The target is a DUF2190 family protein from Campylobacterales. Its binding site is mostly strand, with loop residues alongside, and the binder is a helical minibinder of 64 residues.

Target sequence: MGLAKQAIEKYDGRVITYTCTKEVRVGDVIPIGASMVGIAVNSGLVGEEISLELEKVWTIKAKTADAIAVGDTLYWDDENKELTLTNTDMVYAGRAISSKTAVAGTVEVKINI

Starting binder: SEREFRVRFLAEKAKRFVKEFKRRFKREGGTDWMEYHRRMQREFHRENKEYKREFKRKLKELQQ

Predicted structure:
Amino acid sequence: MGLAKQAIEKYDGRVITYTCTKEVRVGDVIPIGASMVGIAVNSGLVGEEISLELEKVWTIKAKTADAIAVGDTLYWDDENKELTLTNTDMVYAGRAISSKTAVAGTVEVKINI
Amino acid sequence: SEREFRVRFLAEKAKRFVKEFKRRFKREGGTDWMEYHRRMQREFHRENKEYKREFKRKLKELQQ
């Protein structure tokens, strides 16, 4: 029977293939619907296939006005290209593993958890 | 150049596609990222083929 295993690994799951719908550069944060982000690991023009990383901790710009604490839920603002504490039509990105006071800066985020 | 024109043409079509796909997916109650990814990739692949055909027709029109 071809079902001797209950589960068979299909992909590593850390990376997915993505056909670009806009020009993408390495390190770009790519929203996947409203509930996931991916990080571009290569560049691509519209119609080209690239890889998106779905795991790991990344250093990403965060909204200046937001004071972020470790453990905070963060969302990706695709218009302003930054993480934010506010989920008004934003994309879930992950949880903060570093902090930031209300000044310009970045945070370390573990994505998609 | 023709290459630059092609890139801009396809990018504009893709931008409109994504905007409409997001609206449609949300309207249908979609929330799952894997469903979003699979559908968007499948539909965009199909539509991008048509955009390439449109580009060829547009190019002929402009060169005539």

At the start, the binder's second helix lies along the target's I16 to T21 stretch, presenting H37, M40, Q41 and F44. Binder W33 and Y36 meet a nonpolar patch around target I32, while A14 and V18 of the first helix reach target T21. Each variant is built on the running best and compared with it. Every structure and every effect on binding here comes from computation, not experiment.

W33L is worth a look, because it impairs predicted binding. The tryptophan, early in the second helix, covers target I32, M36 and L54, and with leucine the binder cannot be placed reliably. Leucine is also nonpolar, so the difficulty may lie in its shape. The starting design remains the running best.

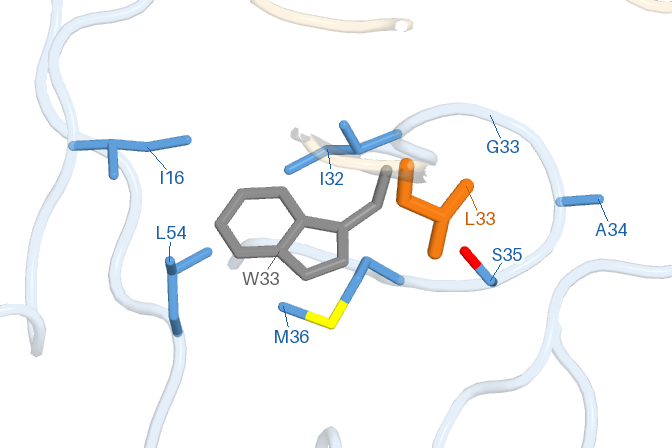
W33L is laid onto the earlier design's pose, with the old side chain gray, the new one orange and target residues, including I32, M36 and L54, blue. Each close-up shows one of several predicted models, with close polar atoms joined by dashes; the text follows the consensus of the predictions, so the two can differ.

In terms of predicted binding, Y36I is a step backward from the running best. The binder's tyrosine rests against target I32 and G33, whereas the isoleucine variant finds no dependable fit. Glycine leaves backbone exposed, and a flat ring probably lies over it better than a branched side chain does.

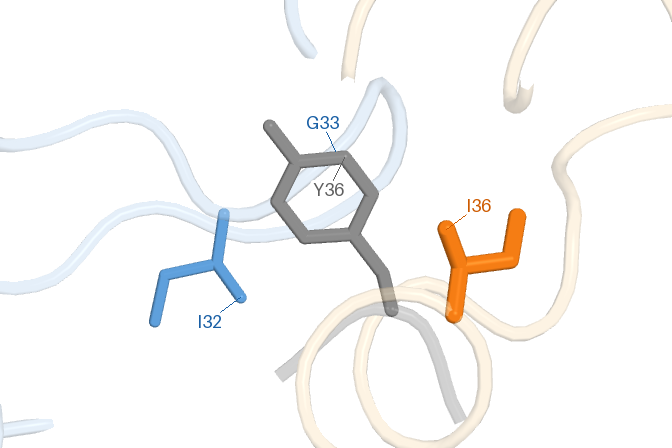
Y36I is overlaid on the earlier pose beside target I32 and G33.

The H37Q variant is one to drop, as it is predicted to bind worse. Histidine sits against target I16 and Y18 and hydrogen bonds to the T17 backbone. With glutamine, the docking becomes uncertain. An amide can hydrogen bond too, but may not reproduce the ring's particular packing geometry.

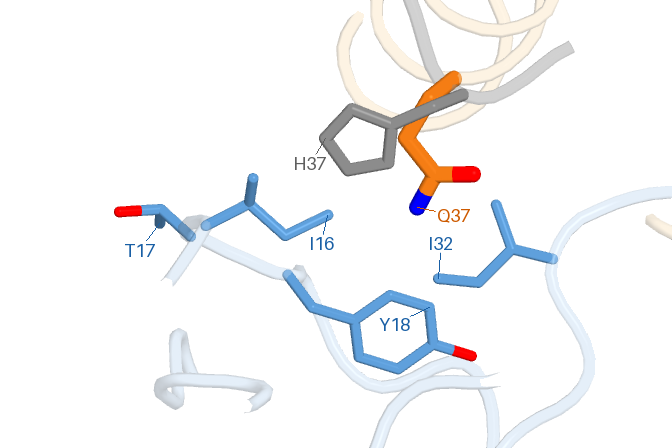
H37Q is shown with target I16, T17, Y18 and I32.

What A14N does to modelled binding is weaken it. Alanine on the first helix tucks against target T21 and V46, and the asparagine variant has no well-defined placement. A larger, polar group may be hard to accommodate where a methyl suffices.

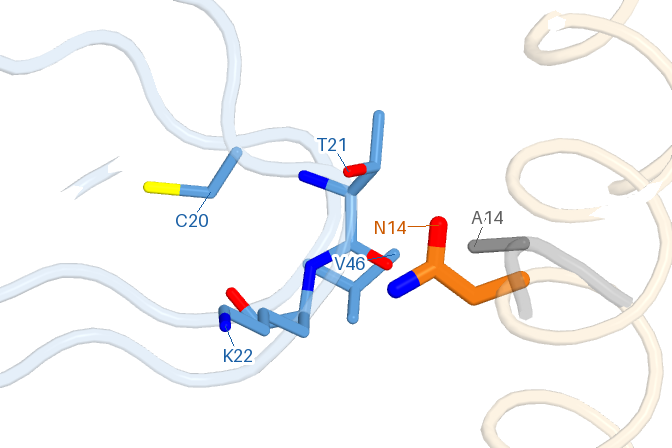
A14N is superimposed on the earlier pose near target T21 and V46.

A14V merits a look too, as it impairs predicted binding. Valine keeps the nonpolar character that suits target T21 and V46, yet the complex is again poorly defined. Taken with asparagine, this suggests that room is limited here, and the binder keeps A14.

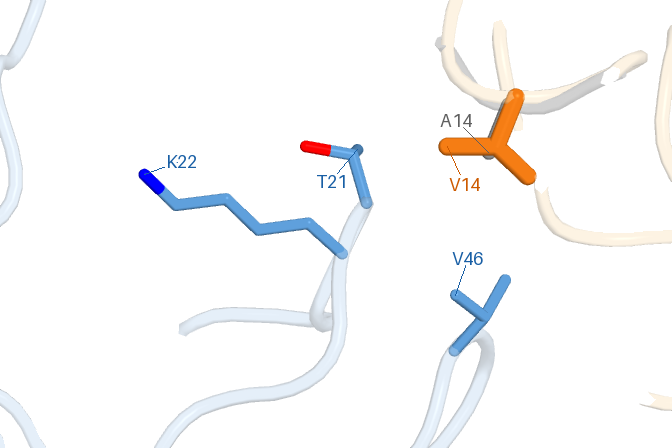
A14V is laid onto the earlier pose with target T21, K22 and V46.

For predicted binding, H45K is an improvement over the running best. The histidine, on the second helix, has no consistent contact with the target. Lysine lies against target T19 and forms a salt bridge with E49, so its reach and positive charge plausibly both help. K45 is carried forward.

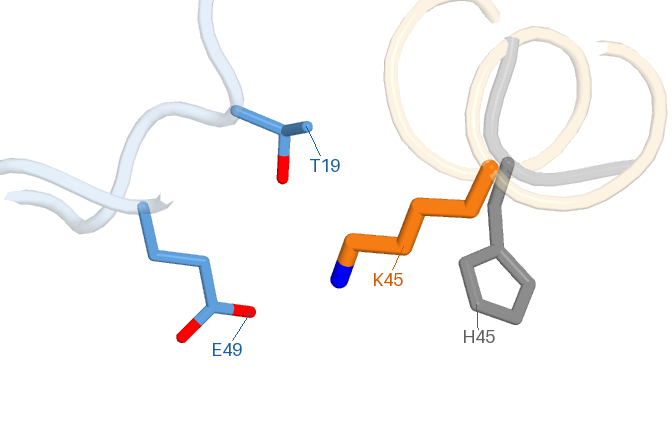
H45K is shown beside target T19 and E49.

The N48F variant is a keeper, expected to bind the target better. Asparagine, farther along the second helix, only grazes target V46 and G47, while phenylalanine settles against them. The binder's K45 loses its salt bridge to target E49, but covering this nonpolar surface apparently outweighs that. The running best now carries K45 and F48.

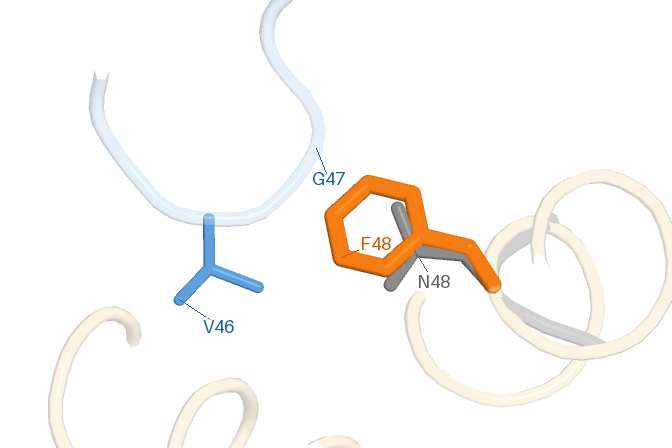
N48F is shown with target V46 and G47.

What F48S does to predicted binding is weaken it greatly. The ring that covers target V46 and G47 is gone, and no trustworthy arrangement of the complex emerges. Serine, like the original asparagine, is small and polar, which supports the idea that this spot needs nonpolar bulk.

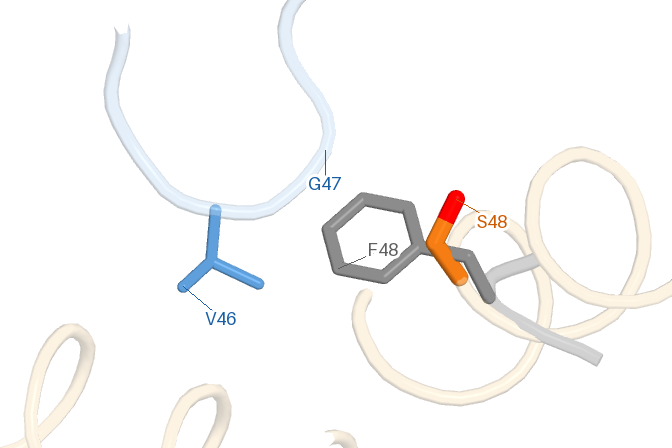
F48S is shown against target V46 and G47.

Y36R deserves attention, because it severely impairs computed binding. Tyrosine's contact with target I32 and G33 gives way to an uncertain placement of the whole binder. Arginine brings charge and flexibility to a nonpolar surface, and together with isoleucine it points to a preference for the aromatic ring.

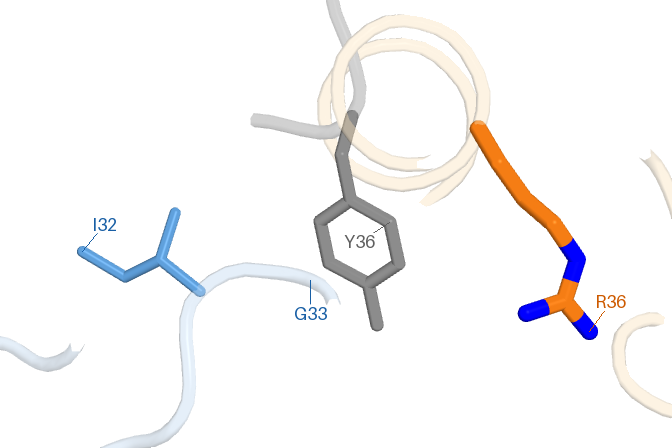
Y36R is shown next to target I32 and G33.

In terms of modelled binding, F44L is a long step backward. Phenylalanine spans target T19 and T21, but leucine reaches only T19. Binder V18 and M40 also lose target T21, and binder Y36 loses target I32. New contacts form, from binder L10 to target V46 and binder F48 to target T19, and the K45 salt bridge returns, without making up the difference. The ring seems to set how both helices sit.

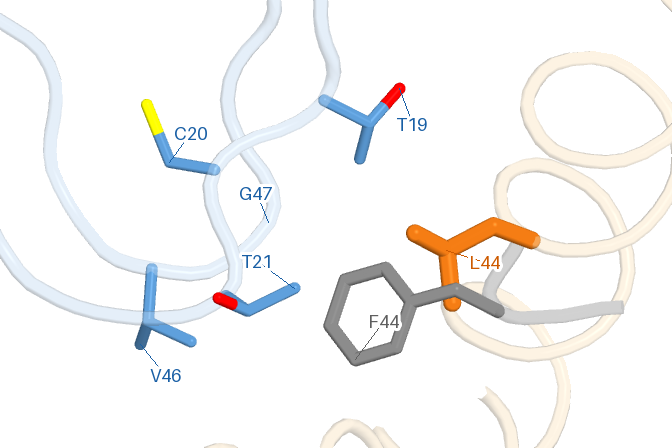
F44L is shown among target T19, C20, T21, V46 and G47.

The F44H variant is another to drop, with far worse predicted binding. Histidine offers a ring in place of the one across target T19 and T21, but the binder's position becomes doubtful. A smaller, more polar ring apparently cannot stand in for phenylalanine.

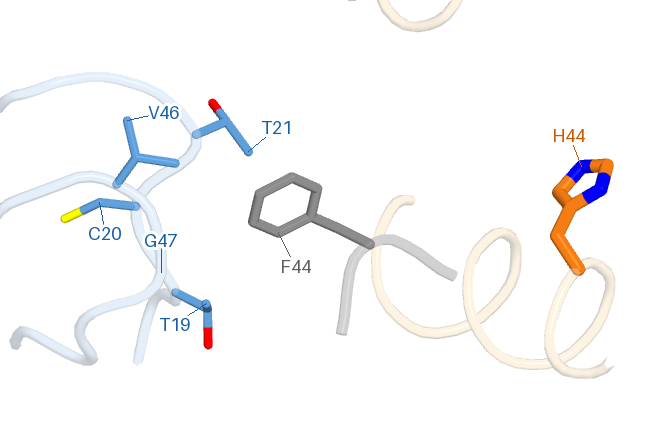
F44H is overlaid on the earlier pose near target T19, C20 and T21.

What Q41V does to computed binding is weaken it sharply. Glutamine, midway along the second helix, contacts target Y18 and T19 and hydrogen bonds to both the backbone and side chain of T19. The valine variant yields no reliable complex, probably because its short side chain can neither reach as far nor supply those bonds.

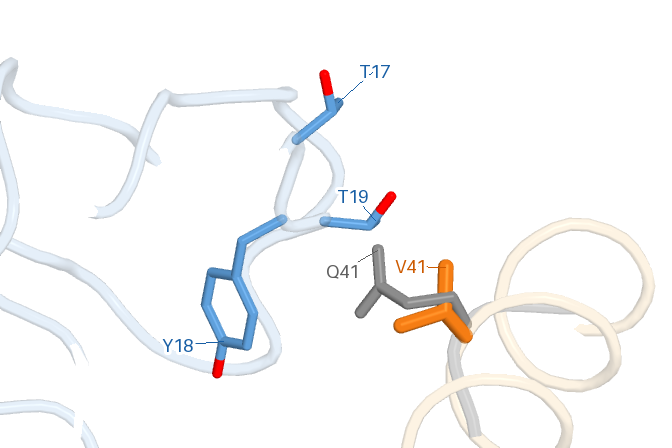
Q41V is shown with target T17, Y18 and T19.

F44N is worth noting, because it greatly impairs predicted binding. Asparagine replaces the broad surface over target T19 and T21 with a small amide, and the docking is unresolved. With leucine and histidine also faring badly, this position appears to need both size and nonpolar character. F44 stays.

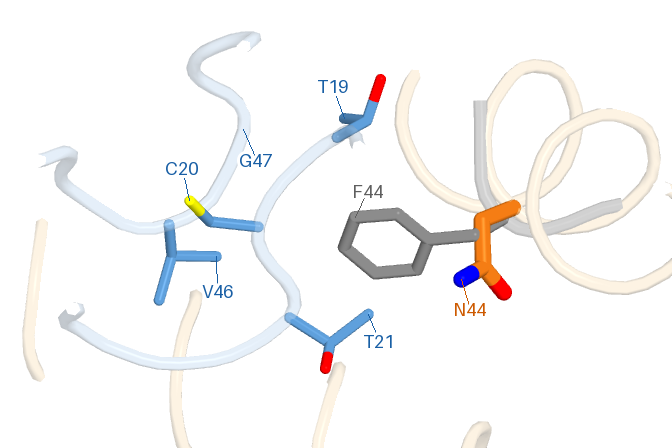
F44N is superimposed on the earlier pose beside target T19, C20 and T21.

As for predicted binding, W33P is a large improvement over the running best. Proline keeps contact with target I32 and M36 and gives up L54, while binder M34 now meets target M36 and binder F44 gains target C20. Proline often suits the first turn of a helix, and its compact, rigid ring may let this one seat better. Leucine offers no such constraint, though it was tried before the other changes. P33 joins K45 and F48.

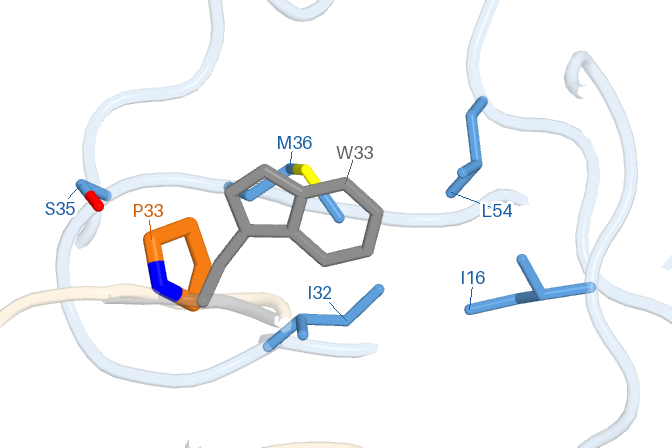
W33P is shown with target I16, I32, S35, M36 and L54.

The Q41R variant is dropped, since it is expected to bind worse. Arginine trades glutamine's hydrogen bonds to target T19 for contact with T17 and a salt bridge to E49. Binder K45 also pairs with that glutamate, but binder H37, M40 and F44 lose target Y18, T21 and C20, respectively. Charge pairing seems a poor substitute for a close fit along the strand.

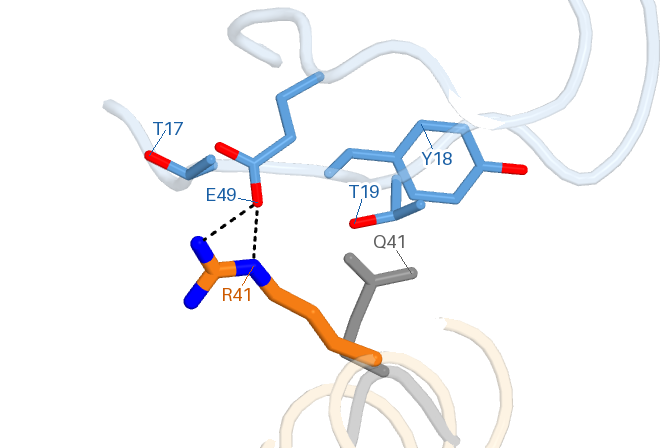
Q41R is shown near target T17, Y18, T19 and E49.

What H37W does to modelled binding is weaken it severely. Tryptophan touches target I16, Y18 and I32, as histidine does in the running best, but lacks the hydrogen bond to the T17 backbone. Binder P33 comes away from target I32 and M36, binder M34 shifts from target M36 to I32, and the K45 salt bridge reappears. The larger ring probably both forfeits a polar anchor and pushes the start of the helix away.

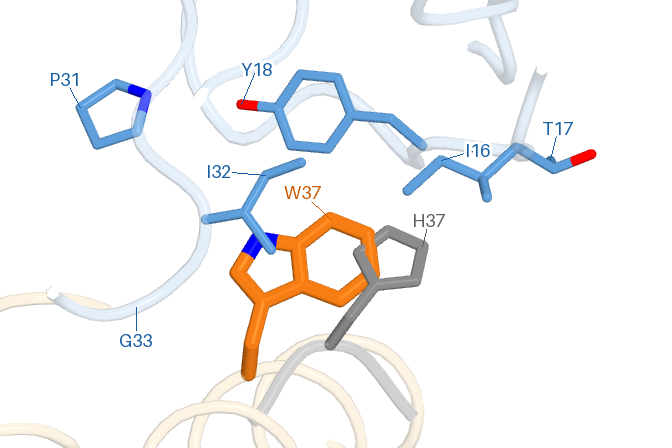
H37W is shown among target I16, T17, Y18 and I32.

Q41S is worth a look, because it impairs predicted binding. Serine only brushes target T19 and keeps none of glutamine's hydrogen bonds. As with arginine, binder H37, M40 and F44 lose target Y18, T21 and C20 while the K45 salt bridge returns. Polarity alone seems insufficient without glutamine's length and geometry, so Q41 stays.

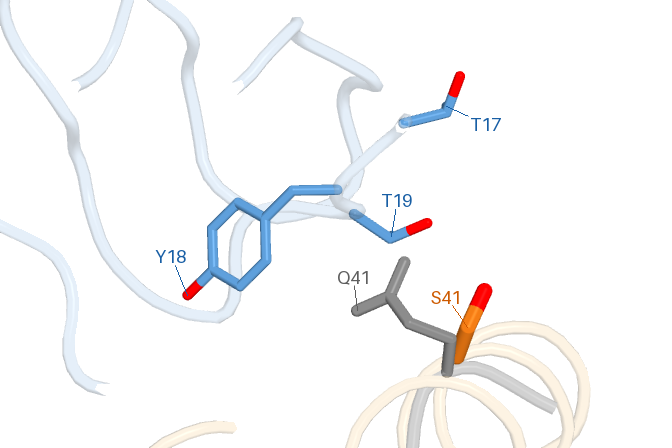
Q41S is shown beside target T17, Y18 and T19.

The best design overall carries W33P, H45K and N48F. It is predicted to bind far better than the start, and its interface is modelled with confidence.

Final binder: SEREFRVRFLAEKAKRFVKEFKRRFKREGGTDPMEYHRRMQREFKREFKEYKREFKRKLKELQQ

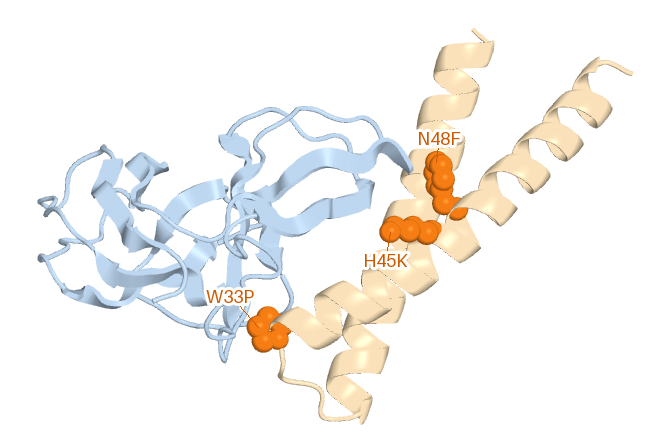
The final complex is shown with the target pale blue, the binder pale orange and the side chains that differ from the start as orange spheres.

The predictions favor a helix that fits closely along the target strand, with hydrogen bonds in the middle and nonpolar packing on either side. The middle calls for binder H37 to meet the target's T17 backbone, binder Q41 to bond with target T19, and the full phenyl ring of binder F44 across target T19 to T21. At one end, the patch around target I32 favors proline at binder position 33 and tyrosine at 36. At the other, phenylalanine at binder position 48 covers target V46 and G47, and lysine at 45 lies on target T19. On the first helix, position 14 does best as a small alanine.

The predictions argue against added bulk at binder position 14, nonaromatic replacements at 36, smaller or more polar side chains at 44 and 48, and changes that sacrifice the hydrogen bonds at 37 and 41. They also argue against giving up packing for a salt bridge to target E49, which appears in several poorer variants and is absent from the best design.